# Fitting a minibinder to the charged and nonpolar surfaces of a hydrolase

This site on an alpha/beta hydrolase from Candidatus Andersenbacteria sets aromatic and aliphatic side chains among acids and bases. A binder has to cover the greasy surface without stranding charged groups away from water or a partner.

Target sequence: MKLFIALDTNEYNLEKGVTPINLTWKHNGIKDWCSNAKFTRNDIVMGHSIGAAIALIVAEKNPPKELHLYSPSPIFTETVNLPGKNFLRLIGKKRRKEILPIPSVTCSVTVYVGELEHPAMKKTAEIIARKLHAKLVVISGKNHKNILEEIA

Starting minibinder, 71 residues: MPIYISSKDVENEEMFKEVYKTAVKMGYSPEDAKKIVRMLREILEDRKEDGDEEKLLVEDAVENTALIAGV

Predicted structure:
């Protein structure tokens, strides 16, 4: 199946045949978000922002066929300080305690980031791709919002 | 002069008008600024339930909420 995981998937224009995995912020820590996602080896999984980070965490124990990470959020121990002084404060005490290192995965991974995105997002994508030995695709002329115009 | 927001402000509509204005001043479209306000309100509501009253500089809250909201 083709799966798409993100916060508030109703805000996206998904192609026919793409099944949403909707995440919501309120009452949900990182562990809660992970519990809402299940992949099989036949799935092609796409994630955006927070959803990309959660898809990666889930894929460690439940690898899909292909994993496509669009603008993954810096919620890993290696990346969490990149956005600046208040990102940790914003995500809150509960989620701060659940931050994990970037996991190892056995599935095919491609990491995408827009050329015009915040430096912290670009650096996050670089670090994830390097650690996973994954292809990094920097999409010319795209920002955090419009990186998905052709897929969602 | 710096402006701060916390979970004490979840019912303070004047504060969320200030967040909206700040987001527009920082270059976000009106549509995106509305998404930022909506997501920041959810974040602060969640923090209020957890008893987390930490103050956030509004400019930093806007920027970091945009990263979370996919803006």
């Amino acid at each position: 199946m083709k799966l798409f995981i993100a916060l508030d998937t109703n805000e996206y224009n998904l192609e026919k045949g793409v099944t949403p995995i909707n995440l919501t912020w309120k009452h949900n820590g990182i562990k809660d978000w992970c519990s809402n996602a299940k992949f099989t080896r036949n799935d092609i999984v796409m994630g955006h922002s927070i959803g990309a980070a959660i898809a990666l965490i889930v894929a460690e124990k439940n690898p899909p066929k292909e994993l496509h990470l669009y603008s993954p959020s810096p919620i890993f121990t290696e990346t969490v300080n990149l956005p600046g002084k208040n990102f940790l404060r914003l995500i809150g005490k509960k989620r701060r305690k659940e931050i994990l290192p970037i996991p190892s995965v056995t599935c095919s991974v491609t990491v995408y980031v827009g050329e015009l995105e915040h430096p912290a997002m670009k650096k996050t994508a670089e670090i994830i791709a390097r650690k996973l030995h994954a292809k990094l695709v920097v999409i010319s002329g795209k920002n955090h919002k419009n990186i998905l115009e052709e897929i969602a | 002069m710096p402006i701060y927001i916390s979970s004490k402000d979840v019912e303070n509509e004047e504060m969320f008008k200030e967040v909206y204005k700040t987001a527009v001043k920082m270059g976000y479209s009106p549509e995106d600024a509305k998404k930022i306000v909506r997501m920041l309100r959810e974040i602060l509501e969640d923090r209020k339930e957890d008893g987390d009253e930490e103050k956030l500089l509004v400019e930093d809250a806007v920027e970091n909420t945009a990263l979370i909201a996919g803006v």

All structures and binding effects described here are computed rather than measured. Each candidate is made from the incumbent, the best design so far, and compared with it.

## Helix 2 and the following loop

The first candidate is Met15→Leu + Met39→Lys. Met15, in helix 1, has no steady target contact, while Met39, in helix 2, rests against target Trp25. The pair is predicted to improve binding and is carried forward. Leu15 stays out of contact, and Lys39 forms a salt bridge with target Asp8. That charge pairing is a plausible cause, although neither mutation is tested alone.

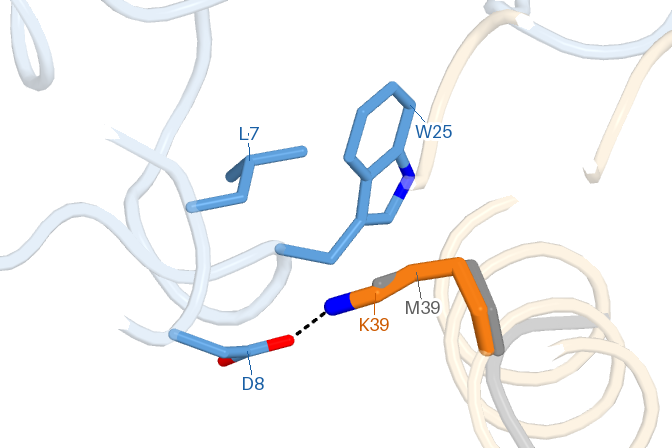
Met39→Lys near target Leu7, Asp8 and Trp25, with the old side chain gray, the new one orange and target residues blue. Each close-up shows one of several predicted models, with close polar atoms joined by dashes; a bond that most other predictions lack is treated as absent in the text.

Lys39→Tyr + Asp52→Tyr + Leu67→Ser alters that bridge, a loop aspartate touching target Lys93 and Arg96, and a helix 3 leucine whose backbone hydrogen-bonds to target Ser49 and His144. It comes out far behind in the prediction. The tyrosines replace salt bridges to target Asp8 and Arg96 with hydrogen bonds, while Ser67 keeps the backbone bonds and reaches target Lys85. Lost charge pairing and lost nonpolar bulk could both contribute.

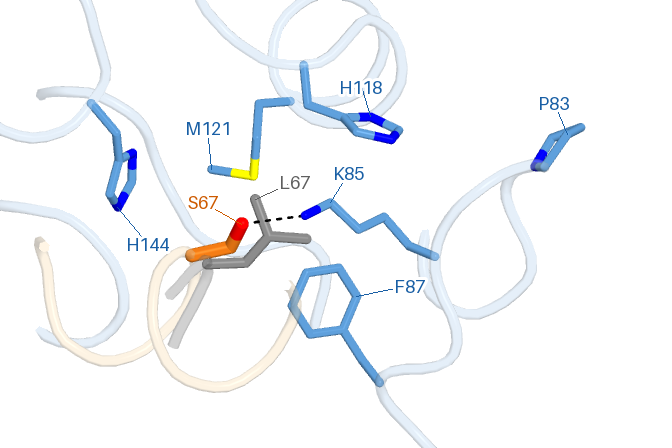
Leu67→Ser among target Pro83, Lys85, Phe87, His118, Met121 and His144.

In Asp32→Lys + Ile43→Gln, the original aspartate pairs with target Lys145, and the isoleucine lies against target Trp25 and Leu90. The combination is predicted to destabilize the complex severely. Lys32 finds no steady partner, and Gln43 keeps touching the tryptophan but hydrogen-bonds to the leucine's backbone. Reversing a complementary charge and putting an amide on a greasy patch are both likely costs.

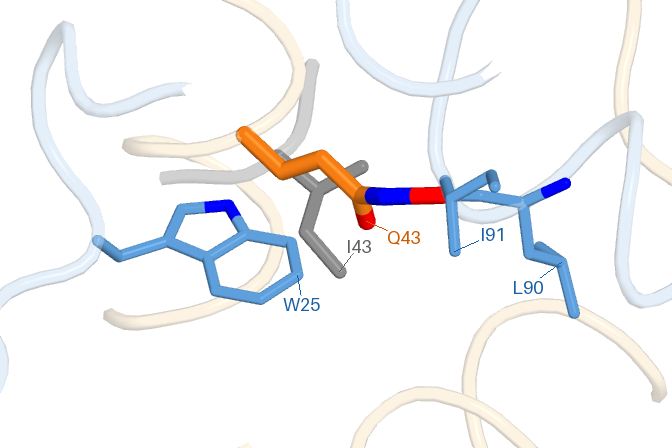
Ile43→Gln beside target Trp25, Leu90 and Ile91.

Lys35→Asp + Asp52→Arg reverses two charges, one against target Glu11 and the other paired with target Arg96. This is predicted to be very damaging. Asp35 gains a bridge to target Lys145, but Arg52 loses steady contact, and binder Lys39 switches from target Asp8 to Glu11. The basic surface facing the loop probably repels arginine.

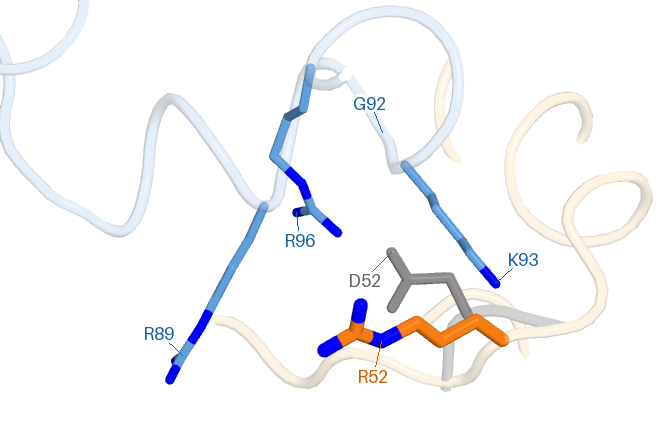
Asp52→Arg with target Arg89, Gly92, Lys93 and Arg96.

## Helix 3 and the C-terminus

Leu40→Ile + Thr65→Glu + Ala66→Asn changes marginal contacts: the first two residues graze target Leu90, and the third target His144. The prediction puts it behind the incumbent. Ile40 has no steady contact, and Glu65 and Asn66 remain marginal. A carboxylate near target Trp25 and Leu90 may lose water without compensation.

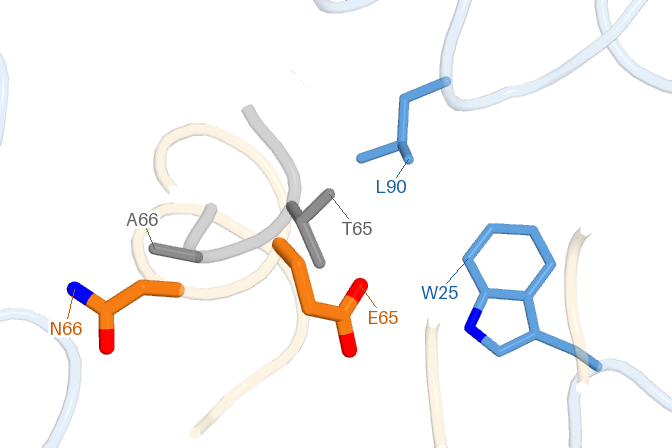
Thr65→Glu + Ala66→Asn with target Trp25 and Leu90.

Ala61→Val enlarges a helix 3 side chain that only just reaches target Leu90. It is predicted to be helpful, giving a new incumbent. Val61 now sits against that leucine, and the added nonpolar contact seems to outweigh the loss of salt bridges to target Lys94 and Arg96.

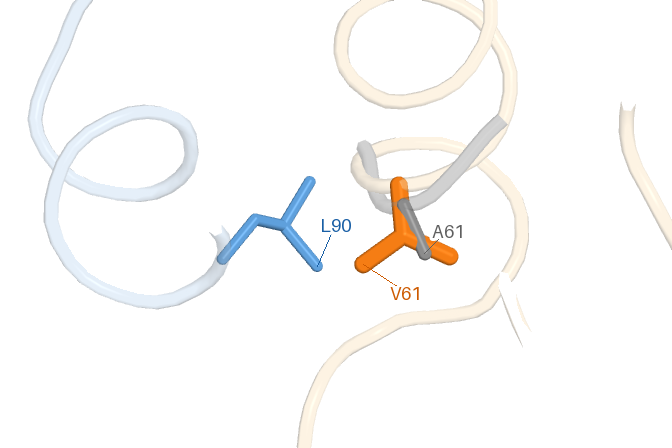
Ala61→Val next to target Leu90.

Next is Glu63→Asp + Val71→Ser. Glu63 leans on target His118, and the terminal valine skims target His144 and Lys145. Together the mutations are predicted to impair binding greatly. Ser71 settles against the lysine, while Asp63 loses the histidine, perhaps because it is a methylene too short.

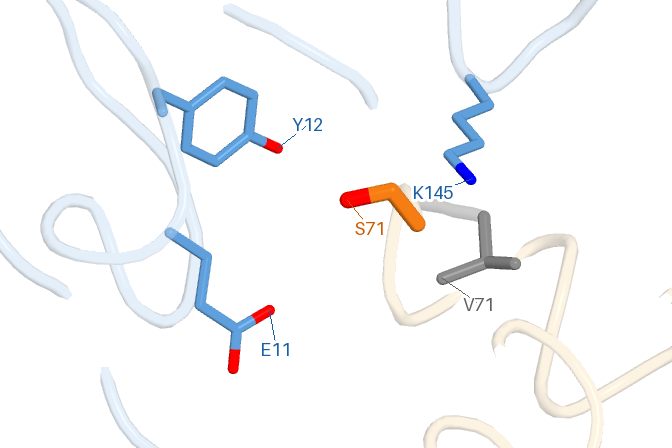
Val71→Ser near target Glu11, Tyr12 and Lys145.

## The loop beside target Arg89

Glu42→Leu + Glu54→Leu + Lys55→Arg replaces an acid close to the like charge of target Asp8, another bridged to target Arg89, and a lysine brushing that arginine. The set is predicted to be harmful. Leu42 meets target Trp25 and Lys26, Leu54 touches the arginine without pairing its charge, and Arg55 has no steady partner. The missing bridge may matter, as may the withdrawal of binder Val61 and Ile68 from target Leu90.

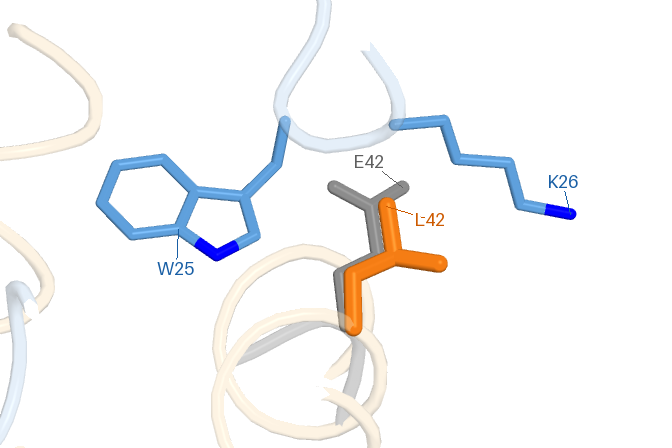
Glu42→Leu beside target Trp25 and Lys26.

In Lys35→Asn + Lys55→Val + Leu56→Met, Lys35 starts against target Glu11, while Lys55 grazes target Arg89 and Leu56 rests on it. This candidate comes out behind in the prediction. Met56 spreads over target Asn86, Arg89 and Leu90, and Val55 makes a backbone hydrogen bond to the arginine. However, Asn35 disengages and binder Glu54 loses its salt bridge, which may outweigh those additions.

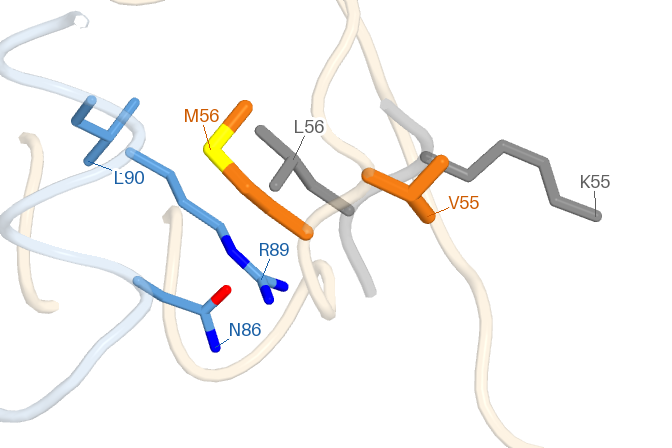
Leu56→Met + Lys55→Val with target Asn86, Arg89 and Leu90.

Leu56→Tyr changes only the leucine lying on target Arg89, and is predicted to be strongly destabilizing. Tyr56 contacts target Arg89 and Leu90 and hydrogen-bonds to the arginine's backbone, while binder Arg47 shifts its bonding to the backbone of target Leu90 and Ile91. The ring may crowd the loop, but the contacts offer no clear explanation.

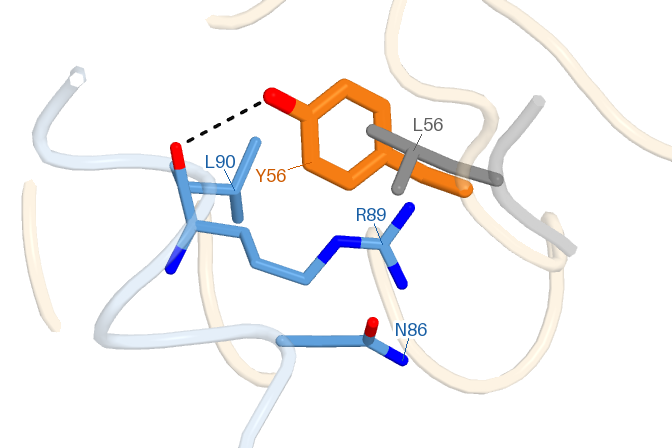
Leu56→Tyr against target Asn86, Arg89 and Leu90.

## Around target Trp25 and Leu90

Glu45→Leu + Asp60→Asn + Val61→Ala involves a glutamate with no steady contact, an aspartate grazing target Asn86, and the valine on target Leu90. It falls far behind in the prediction. Leu45 remains unengaged, Asn60 lies against the target asparagine, and Ala61 scarcely reaches the leucine. Undoing the valine probably costs something, but need not explain the whole drop.

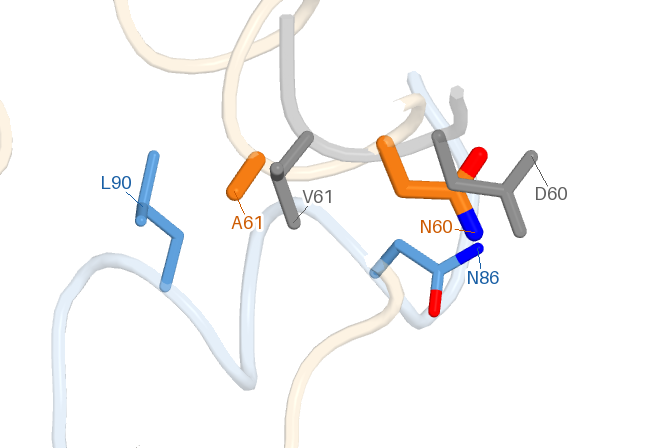
Val61→Ala + Asp60→Asn with target Asn86 and Leu90.

Thr65→Leu enlarges another residue at the fringe of target Leu90. The mutation is predicted to impair binding sharply. Leu65 makes fuller contact there, but binder Ile43 loses its own contact with that leucine, and binder Glu54 its bridge to target Arg89. The larger side chain may displace useful packing.

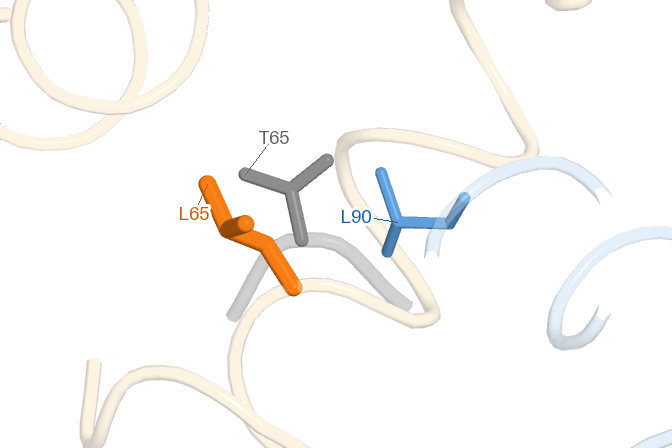
Thr65→Leu next to target Leu90.

Glu42→Tyr removes the acid near target Asp8 with no accompanying mutation. It is predicted to be very harmful. Tyr42 only skims target Trp25, while binder Leu56 comes off target Arg89 and binder Val61 off target Leu90. Accommodating the ring apparently costs more than relieving the repulsion returns.

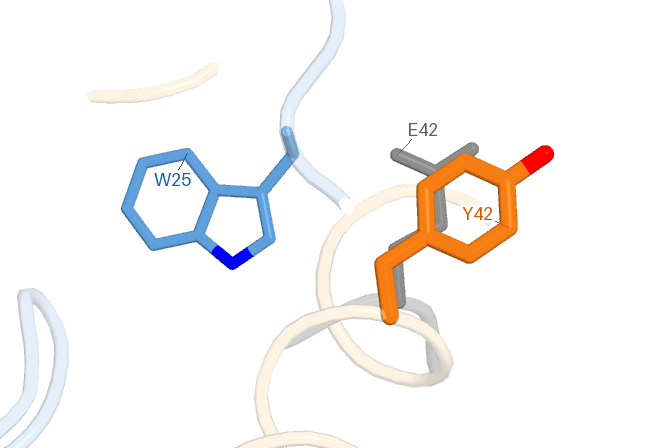
Glu42→Tyr beside target Trp25.

Glu42→Trp + Lys55→Pro replaces the same acid along with the lysine at the edge of target Arg89. The prediction places it far behind. Trp42 lies against target Asp8 and Trp25, and Pro55 has no steady contact. As with the other replacements at 42, binder Val61 leaves target Leu90, suggesting that bulk here shifts the fit. Proline may also strain the loop.

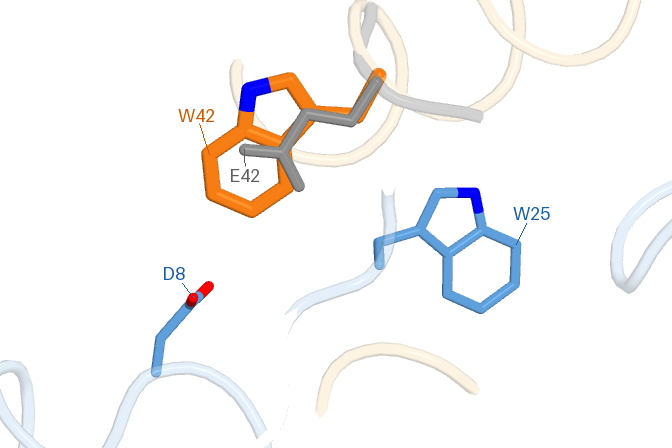
Glu42→Trp with target Asp8 and Trp25.

In Ile43→Lys + Arg47→Met + Val61→Lys, Ile43 and Val61 start on target Leu90, with Ile43 also on target Trp25. Arg47 hydrogen-bonds to the backbone of target Arg89, near the like charge of target Arg96. The result is predicted to be severely damaging. The binder cannot be placed reliably, so its new contacts are unknown, but forcing lysines onto a nonpolar patch is a likely cause.

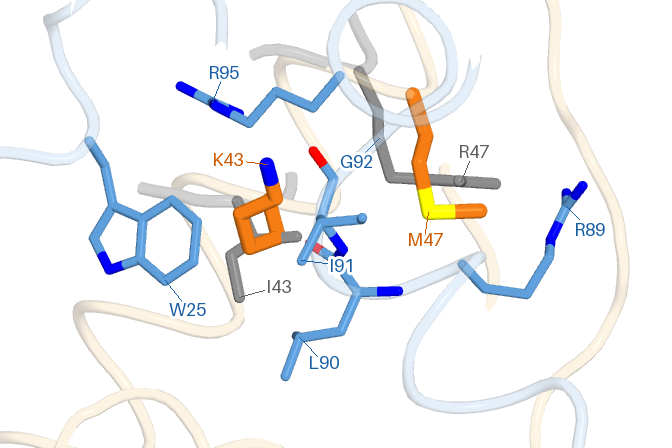
Ile43→Lys + Arg47→Met with target Trp25, Arg89, Leu90 and Arg95.

Asp46→Glu + Arg47→Met + Val61→Ala changes the same arginine and valine, plus an aspartate that touches target Trp25 and pairs with target Arg95. It comes out ahead in the prediction and becomes the incumbent. Glu46 keeps the salt bridge, Met47 lies on target Leu90, and Ala61 only grazes it. Binder Asp52 also gains a bridge to target Arg89. Methionine may replace the valine's nonpolar contact while removing a repulsion, though its contribution is not isolated.

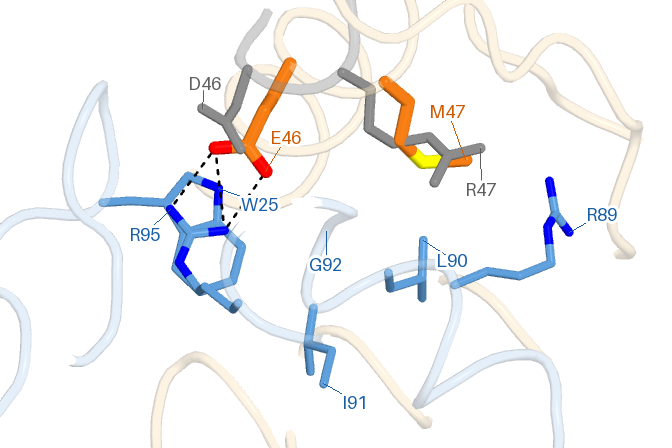
Asp46→Glu + Arg47→Met with target Trp25, Arg89, Leu90 and Arg95.

## The whole interface

This incumbent is the best design overall, far ahead of the start in the prediction. It carries Met15→Leu + Met39→Lys + Asp46→Glu + Arg47→Met, with position 61 back at alanine.

Final sequence: MPIYISSKDVENEELFKEVYKTAVKMGYSPEDAKKIVRKLREILEEMKEDGDEEKLLVEDAVENTALIAGV

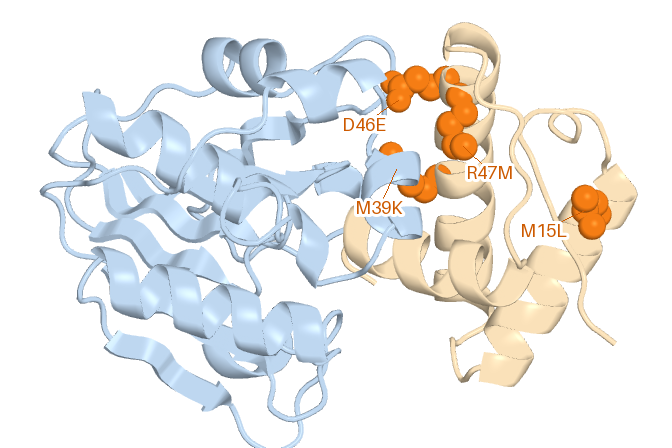
The final complex, with the target pale blue, the binder pale orange and side chains that differ from the start as orange spheres.

The predictions favor a nonpolar center built from aliphatic side chains and methionine. Binder Ile43 and Ile68 cover target Trp25 and Leu90, binder Met47 and Leu56 add to the cover of that leucine, and binder Leu67 meets target Phe87, His118 and Met121. Valine at 61 is predicted to be advantageous alongside binder Arg47, but the best design does without it.

Around that center they favor complementary charges: binder Asp32 for target Lys145, binder Arg38 and Lys39 for target Glu11 and Asp8, binder Glu46 for target Arg95, and binder Asp52 and Glu54 for target Arg89. Binder Lys35, Asp60 and Glu63 add hydrogen bonds to target Glu11, Asn86 and His118.

Single mutations argue against tyrosine at binder positions 42 or 56 and leucine at 65. Combined mutations argue, less directly, against polar residues at 43 or 67, reversed charges at 32 or 52, and a shorter acid at 63. Overall, the predictions favor added contact where it leaves the nonpolar center well covered and the surrounding charges matched.